A Helical Minibinder Against an M67 Family Metallopeptidase

A loop tryptophan, the only one of its kind between a glutamate–tryptophan–alanine stretch and a proline, marked the site studied on this M67 family metallopeptidase from Chloroflexota. Around it lay a helix, strands and further loops, bearing a mixture of nonpolar and charged side chains.

The target sequence was: MLHITQLHLKKIHAHLEAGYPNEACGILIGDIDSVKNDIKTVRDVVLVQNAWEAVHEVTERESQHNRYLINPDDIARADREAAKKDWDIIGFFHSHPDDRSRPSETDREWAWPVISFVIVSVQKGVATTTQSWVLRDDRTQFDEEALATA

The starting minibinder, of 94 residues, was: GRLTSAEVRIFVFLLLLFFELAEEAAVALEERGDRERFDYLVAQVERAGEIGERVAERSAGRMRTPEAYAEDRADRREFHELYEEIQAELDALR

Predicted starting complex, target first:
């Protein structure tokens, strides 16, 4: 289960809408409840630039709808800042412009198990649906994770 | 308990990135003939490798102790110092 505040969710939606029609992305920072191992709580949202080159989008428009790349330096910086507060990277988020908030095969290939993958459908520049997903340890499929907002 | 396989995998991902950056820096320093900075880089790579070994050994255990958790935080801090140094080195070389 992923817990997120409405304030952080609004921050995510605004960032992903601003990236339309391109995929936009970011990093979720927080902690896992030591009493209930299945509960992750978002404590911070790190907005990043999608490092995927726009040239690929012109020639392969459909396949690039689900293409994003988080710069490894942004991941390292986010983990460093999280460590100062005894937090961890607990997830990532990205948009699917004009598509459903479901993971693709490409998403599965690059995902890590256990952490949350939050996908937002951005229809004509407007965030419409938000779903959270977790890749199984065997990497065969995503399961939908309950997303609780406050 | 609180550290999961995902947390270890993210650390391993960052460690592999460190080695890729270090390889790029090593090539540049060798081409310049800067032995002193090259030797320093080799020492940093060895320290990162030692951190990786410690993390792997602790993650192989069945139980996580408070001491193991504290050691993970300390290693994570040291690793980020090494990572920032290699990024600064590459920026100076590019």
């Amino acid at each position: 289960m992923l817990h997120i505040t409405q304030l952080h969710l609004k921050k995510i939606h605004a960032h992903l809408e601003a990236g339309y029609p391109n995929e936009a992305c970011g990093i979720l920072i927080g902690d896992i409840d030591s009493v209930k191992n299945d509960i992750k709580t978002v404590r911070d949202v790190v907005l990043v630039q999608n490092a995927w080159e726009a040239v690929h989008e012109v020639t392969e428009r459909e396949s690039q709808h689900n293409r994003y790349l988080i710069n490894p330096d942004d991941i390292a910086r986010a983990d460093r800042e999280a460590a100062k507060k005894d937090w961890d990277i607990i997830g990532f988020f990205h948009s699917h412009p004009d598509d459903r908030s479901r993971p693709s095969e490409t998403d599965r290939e690059w995902a890590w198990p256990v952490i949350s993958f939050v996908i937002v459908s951005v229809q004509k520049g407007v965030a419409t649906t938000t779903q959270s997903w977790v890749l199984r340890d065997d990497r065969t499929q995503f399961d939908e994770e309950a997303l609780a907002t406050a | 308990g609180r550290l999961t396989s995902a947390e270890v995998r993210i650390f391993v991902f960052l460690l592999l990135l460190f080695f890729e950056l270090a390889e790029e820096a090593a090539v540049a320093l060798e081409e310049r003939g800067d032995r002193e900075r090259f030797d320093y880089l080799v020492a940093q790579v060895e320290r990162a490798g030692e951190i990786g070994e410690r993390v792997a050994e602790r993650s192989a255990g069945r139980m996580r102790t408070p001491e193991a958790y504290a050691e993970d935080r300390a290693d994570r801090r040291e690793f980020h110092e090494l990572y920032e140094e290699i990024q600064a080195e590459l920026d100076a070389l590019r």

The binder met the target with its first and third helices. The first lay against the target's Trp112 loop and the helix running through Pro72 and Asp79, while the third followed that same target helix towards Asp88. All structures and effects on binding described here were computed, not measured, and may be mistaken. Each mutant was made from the best design so far, called the baseline, and compared with it.

(1) The first mutant changed leucine 3 to arginine, at a position in the binder's first helix that had no steady contact with the target. Predicted binding was essentially unchanged, and the edit was not kept. Arg3 rested against the target's Ile32 and formed a salt bridge with its Asp88, but binder Arg9 and Leu14 lost touch with target Trp112 and Ile75, respectively. These gains and losses may have cancelled.

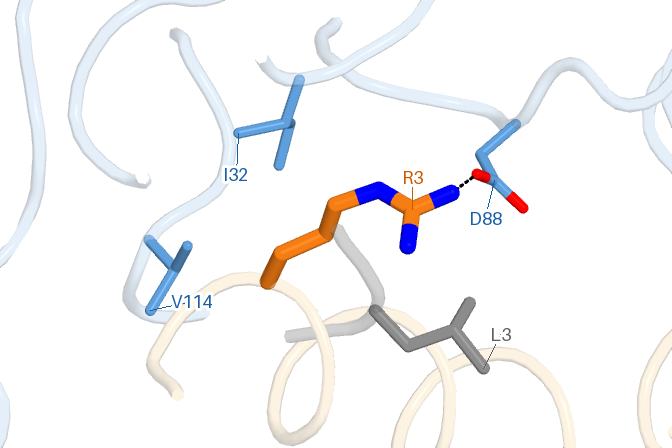
Leucine 3 to arginine, with the old side chain in gray, the new one in orange, and target Ile32, Asp88 and Val114 in blue. Here and below, any dashes link polar atoms that lie close in one sampled model; a bond that most other predictions lack is treated as absent in the text.

(2) Leucine 14 to valine was combined with arginine 76 to glutamate. Leu14, in the first helix, had covered the target's Ile75, Ala76 and Asp79. Arg76, in the third, had formed salt bridges with target Asp79 and Asp88, hydrogen-bonded to the backbone of Asp79 and Trp87, and touched Ala83. The pair was predicted to diminish binding greatly and was discarded. No reliable bound structure emerged. Glutamate between aspartates would probably be repelled, and valine would fill less space, but their effects could not be separated.

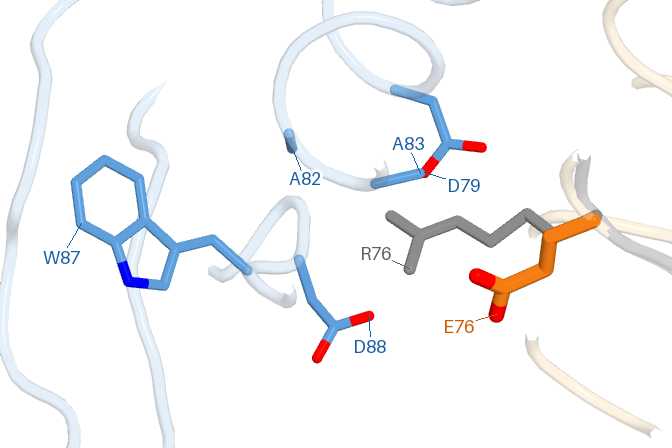
Arginine 76 to glutamate, overlaid on the earlier pose beside target Asp79, Ala83, Trp87 and Asp88.

(3) A single edit in the third helix changed tyrosine 83 to methionine. The tyrosine had hydrogen-bonded to the target's Asp73 and leaned on its Ala76. This mutant was expected to be a much weaker binder, so the baseline stood. It could not be placed on the target with confidence. Methionine lacks both the flat ring and the hydroxyl of tyrosine, and either loss may have mattered.

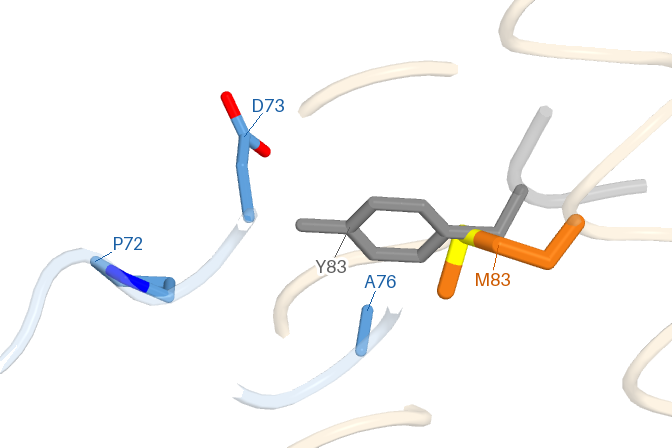
Tyrosine 83 to methionine, with target Pro72, Asp73 and Ala76.

(4) Arginine 2 to lysine and glutamate 7 to arginine both altered the first helix. Arg2 had made no lasting contact, whereas Glu7 had sat close to the like charge of the target's Asp88. Together the edits were predicted to boost binding greatly, and the mutant became the baseline. Lys2 formed a salt bridge with target Asp38, and Arg7 another with target Asp88. Binder Arg9 also moved clear of target Arg139, although Leu14 lost its contact with target Ile75, and Tyr83 its hydrogen bond. Turning repulsion into attraction at Asp88 was a plausible cause, though this mutant alone could not apportion the gain.

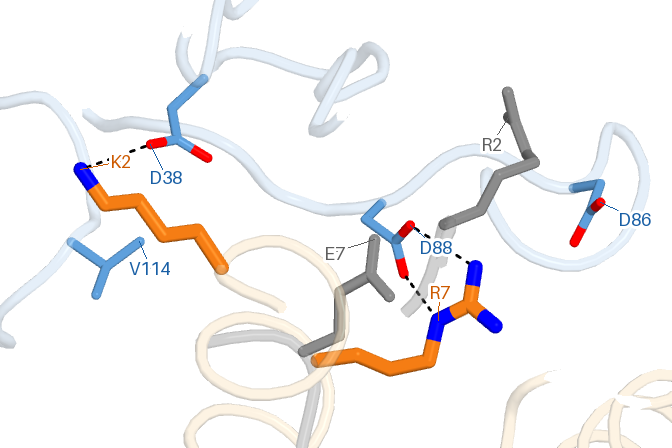
Arginine 2 to lysine and glutamate 7 to arginine, with target Asp38, Asp86, Asp88 and Val114.

(5) Changing lysine 2 to arginine restored the original residue in place of one that had paired with target Asp38. The mutant was expected to bind about equally well, and Lys2 was retained. Arg2 instead paired with the target's Asp137 and lay against its Val114. Because this mutant differed from the starting design only by Arg7, it pointed to position 7 as the source of the preceding gain.

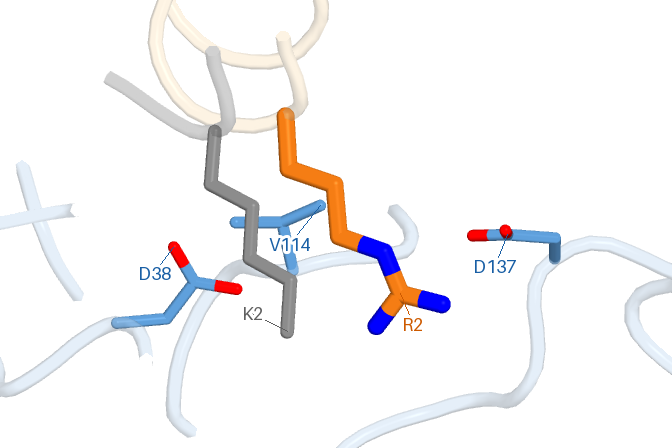
Lysine 2 to arginine, with target Asp38, Val114 and Asp137.

(6) The next mutant carried arginine 7 to glutamate and arginine 73 to lysine. Arg7 had formed the salt bridge to target Asp88, and Arg73, in the third helix, had touched target Asp86. A large loss of binding was predicted, and neither edit was carried forward. Lys73 gained a salt bridge with Asp86, and binder Leu14 regained target Ile75, but Glu7 again faced the negative charge of Asp88. That renewed repulsion was the likelier cause, given the earlier results at position 7.

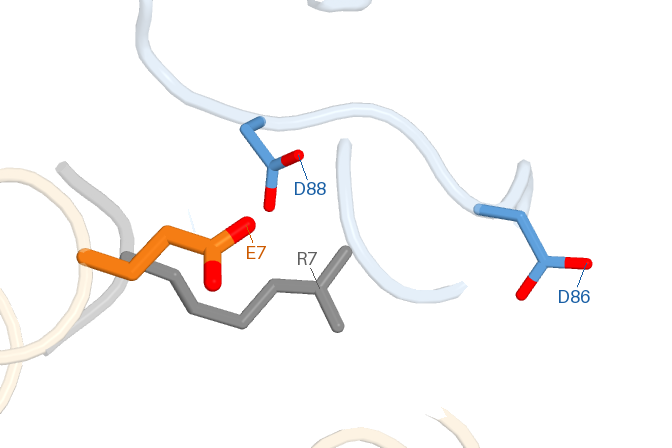
Arginine 7 to glutamate, beside target Asp86 and Asp88.

(7) Phenylalanine 13 to methionine was paired with arginine 73 to glutamine. From the first helix, Phe13 had nestled among the target's Pro72, Ile75 and Trp112, while Arg73 had rested on its Asp86. The edits were predicted to diminish binding sharply and were dropped. Met13 kept only Ile75, and Gln73 scarcely reached Asp86. Binder Arg9 lost target Pro113, although Tyr69 gained a hydrogen bond to target Asp86. The aromatic ring probably spanned the gap between the target's helix and tryptophan better than a flexible chain, but the lost charge at position 73 may have contributed.

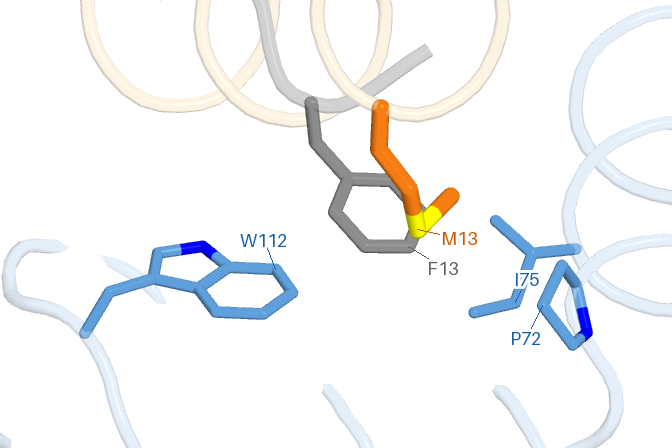
Phenylalanine 13 to methionine, with target Pro72, Ile75 and Trp112.

(8) Lysine 2 to asparagine accompanied histidine 80 to aspartate. Lys2 had paired with target Asp38, and His80, in the third helix, had hydrogen-bonded to target Asp79 while lying against it and Arg80. The result was expected to be a far weaker binder, leaving the baseline in place. Asn2 only grazed target Val114. Binder Asp80 still touched target Arg80 but brought a negative charge beside Asp79. Exchanging a hydrogen bond for repulsion probably hurt, perhaps compounded by the loss of the lysine's salt bridge.

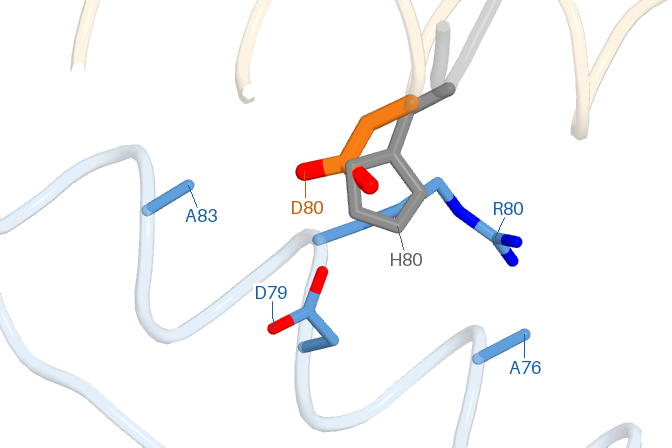
Histidine 80 to aspartate, with target Ala76, Asp79, Arg80 and Ala83.

(9) In this mutant, leucine 14 to arginine was joined by arginine 73 to glutamate. Leu14 had been in contact with the target's Ala76 and Asp79, and Arg73 with its Asp86. Predicted binding fell steeply, and both edits were set aside. Without a dependable model of the complex, the cause remained uncertain. A long, charged side chain may have fitted poorly against the target helix, and Glu73 may have been repelled by Asp86.

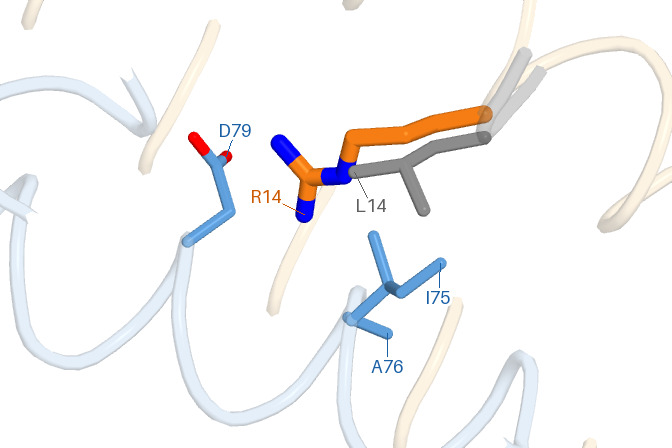
Leucine 14 to arginine, overlaid on the earlier pose beside target Ile75, Ala76 and Asp79.

(10) Arginine 7 to asparagine and isoleucine 10 to valine were made together in the first helix. Arg7 had paired with target Asp88, and Ile10 had lain against target Ile89 and Trp112. The mutant was expected to be a weaker binder and was not adopted. Asn7 hydrogen-bonded to Asp88, and Val10 kept the isoleucine's partners, while binder Lys2 lost its salt bridge. A neutral hydrogen bond may have been an incomplete substitute for a charge pair, and the smaller valine may have packed less snugly.

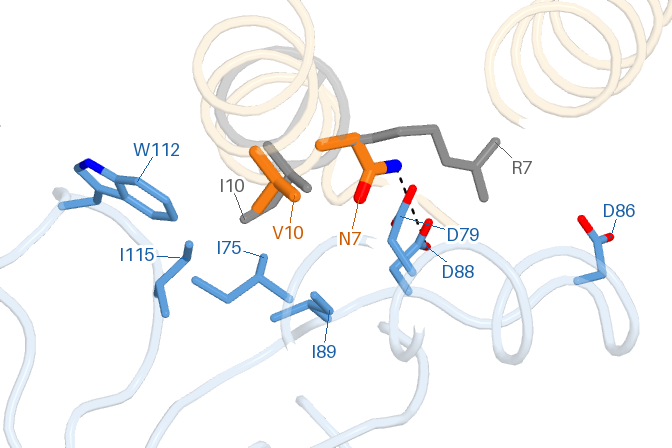
Arginine 7 to asparagine and isoleucine 10 to valine, with target residues including Asp86, Asp88, Ile89 and Trp112.

(11) Glutamate 84 to glutamine altered a third-helix residue that had lain against target Arg80 and formed a salt bridge with it. The edit was predicted to boost binding, and it entered the baseline. Gln84 still touched Arg80, without the salt bridge, and binder Arg7 now also packed against target Asp88. The local contacts did not readily explain the gain. Possibly, removing a negative charge near so many target aspartates was worth more than the ion pair.

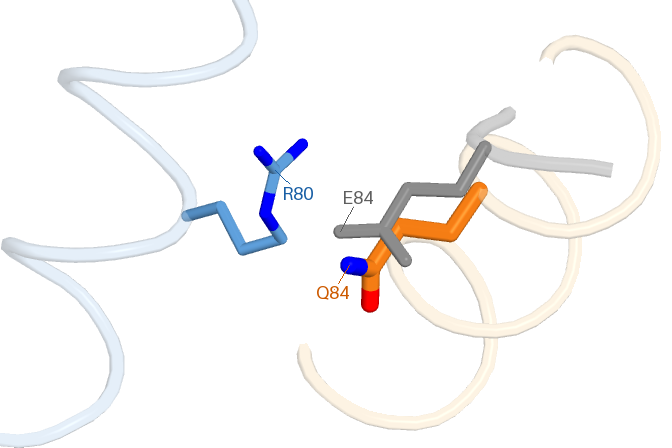
Glutamate 84 to glutamine, beside target Arg80.

(12) Phenylalanine 13 to histidine was tested with tyrosine 83 to arginine. Phe13 had contacted the target's Pro72, Ile75 and Trp112, and Tyr83 its Ala76. These edits were predicted to diminish binding severely, and the baseline was kept. No convincing bound arrangement was obtained. Both positions faced nonpolar groups, which probably suited the original rings better than a polar histidine or a charged arginine, although neither edit was tested alone.

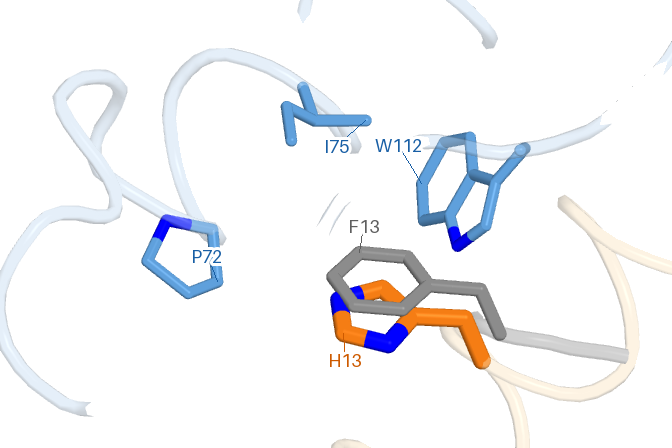
Phenylalanine 13 to histidine, with target Pro72, Ile75 and Trp112.

(13) Arginine 9 to histidine, in the first helix, came with glutamine 84 to serine. Arg9 had rested on target Pro113, and Gln84 on target Arg80. Binding was predicted to stay about level, and neither edit was retained. His9 touched the target's Trp112 as well as Pro113, whereas Ser84 hardly reached Arg80. Either both positions were tolerant, or a small gain at one offset a small loss at the other.

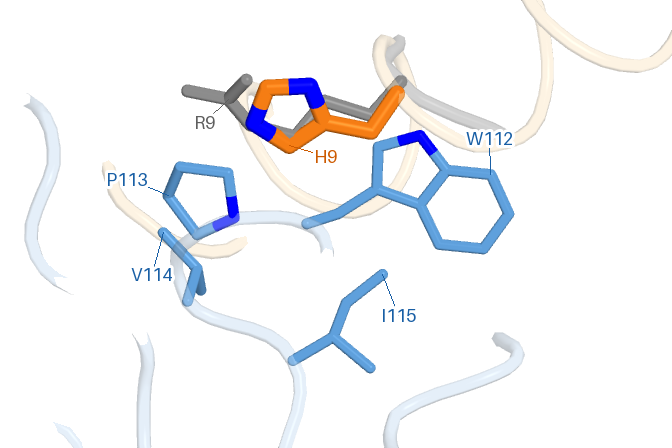
Arginine 9 to histidine, with target Trp112, Pro113, Val114 and Ile115.

(14) Lysine 2 to phenylalanine was combined with histidine 80 to alanine. Lys2 had formed a salt bridge with target Asp38 and touched Val114, while His80 had hydrogen-bonded to target Asp79 and touched Arg80. This mutant was expected to be a much weaker binder and was rejected. Phe2 kept the packing without the charge pair, and Ala80 retained only Arg80. Binder Arg73 and Arg77 replaced Arg7 as partners of target Asp86, and Ile10 lost contact with target Asp79 and Ile115. As in mutant 8, losing the histidine's hydrogen bond was a plausible cause, but position 2 had again lost its charge at the same time.

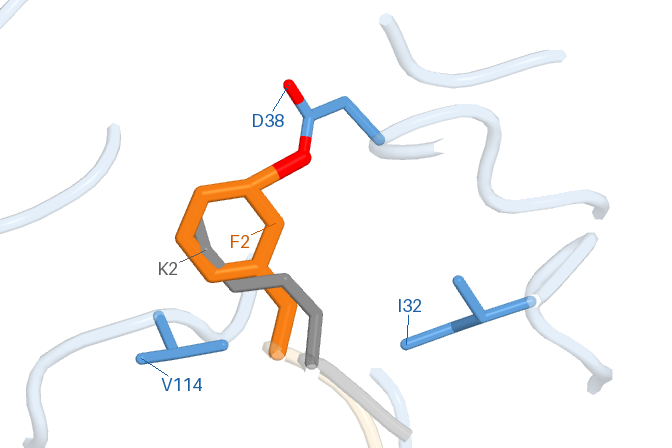
Lysine 2 to phenylalanine, with target Ile32, Asp38 and Val114.

(15) Arginine 7 to glutamate was made alongside arginine 76 to lysine. Arg7 had formed salt bridges with target Asp86 and Asp88, and Arg76 had engaged the target's Asp79, Asp88 and nearby backbone. The combination was predicted to diminish binding greatly, so both arginines stayed. The complex could not be modelled reliably. Glu7 presumably restored the earlier repulsion. Lysine also offers fewer hydrogen-bond donors than arginine, but its own cost at position 76 remained unknown.

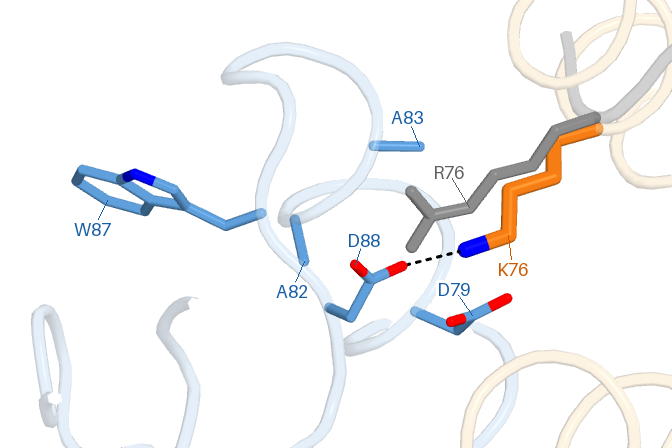
Arginine 76 to lysine, with target Asp79, Ala82, Ala83, Trp87 and Asp88.

(16) Glycine 1 to asparagine was paired with leucine 17 to tyrosine. Gly1, at the binder's amino terminus, had made no steady contact, and Leu17, in the first helix, had touched target Pro72. The mutant was expected to be a stronger binder and became the baseline. Tyr17 stayed on Pro72, and Asn1 only brushed target Asn37. However, binder Lys2 gained packing and a backbone hydrogen bond with Asn37, and His80 reached target Ala76. Aromatic rings often stack well on proline, but the newly anchored terminus could equally have supplied the gain.

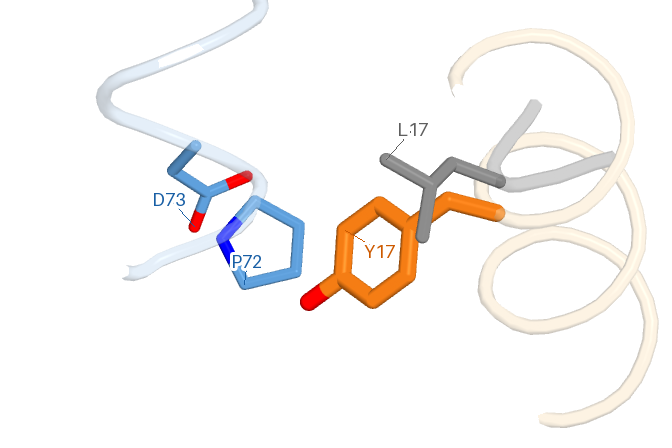
Leucine 17 to tyrosine, with target Pro72 and Asp73.

Mutant 16 was the best design overall and was expected to be a far stronger binder than the starting design, with a confidently predicted interface. It carried glycine 1 to asparagine, arginine 2 to lysine, glutamate 7 to arginine, leucine 17 to tyrosine and glutamate 84 to glutamine.

Its sequence was: NKLTSARVRIFVFLLLYFFELAEEAAVALEERGDRERFDYLVAQVERAGEIGERVAERSAGRMRTPEAYAEDRADRREFHELYQEIQAELDALR

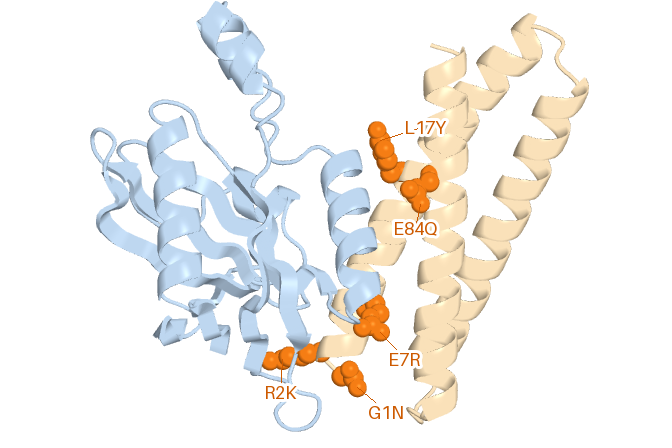
The final complex, with the target in pale blue, the binder in pale orange, and side chains that differ from the start as orange spheres.

The predictions favored a binder that met the target's aspartates with positive charges and hydrogen-bond donors. The clearest case was arginine at position 7, facing target Asp86 and Asp88. Binder Arg76, bridging target Asp79 and Asp88, and His80, bonded to Asp79, also appeared important, although they were only changed alongside other residues. Position 2 accepted either lysine or arginine.

Beside this acidic patch, the predictions favored substantial nonpolar and aromatic side chains. These were Ile10 against the target's Ile89 and Trp112, Phe13 between its Pro72, Ile75 and Trp112, and Leu14 and Tyr83 along its helix, with Tyr83 supported by a single-edit mutant. Tyr17 on target Pro72 was favored in combination with Asn1, and neutral glutamine was preferred to glutamate at position 84, even at the cost of a salt bridge. The features to avoid were, above all, negative charge at binder position 7, and probably also acidic residues at 73, 76 and 80, and smaller or more polar replacements at 13, 14 and 83.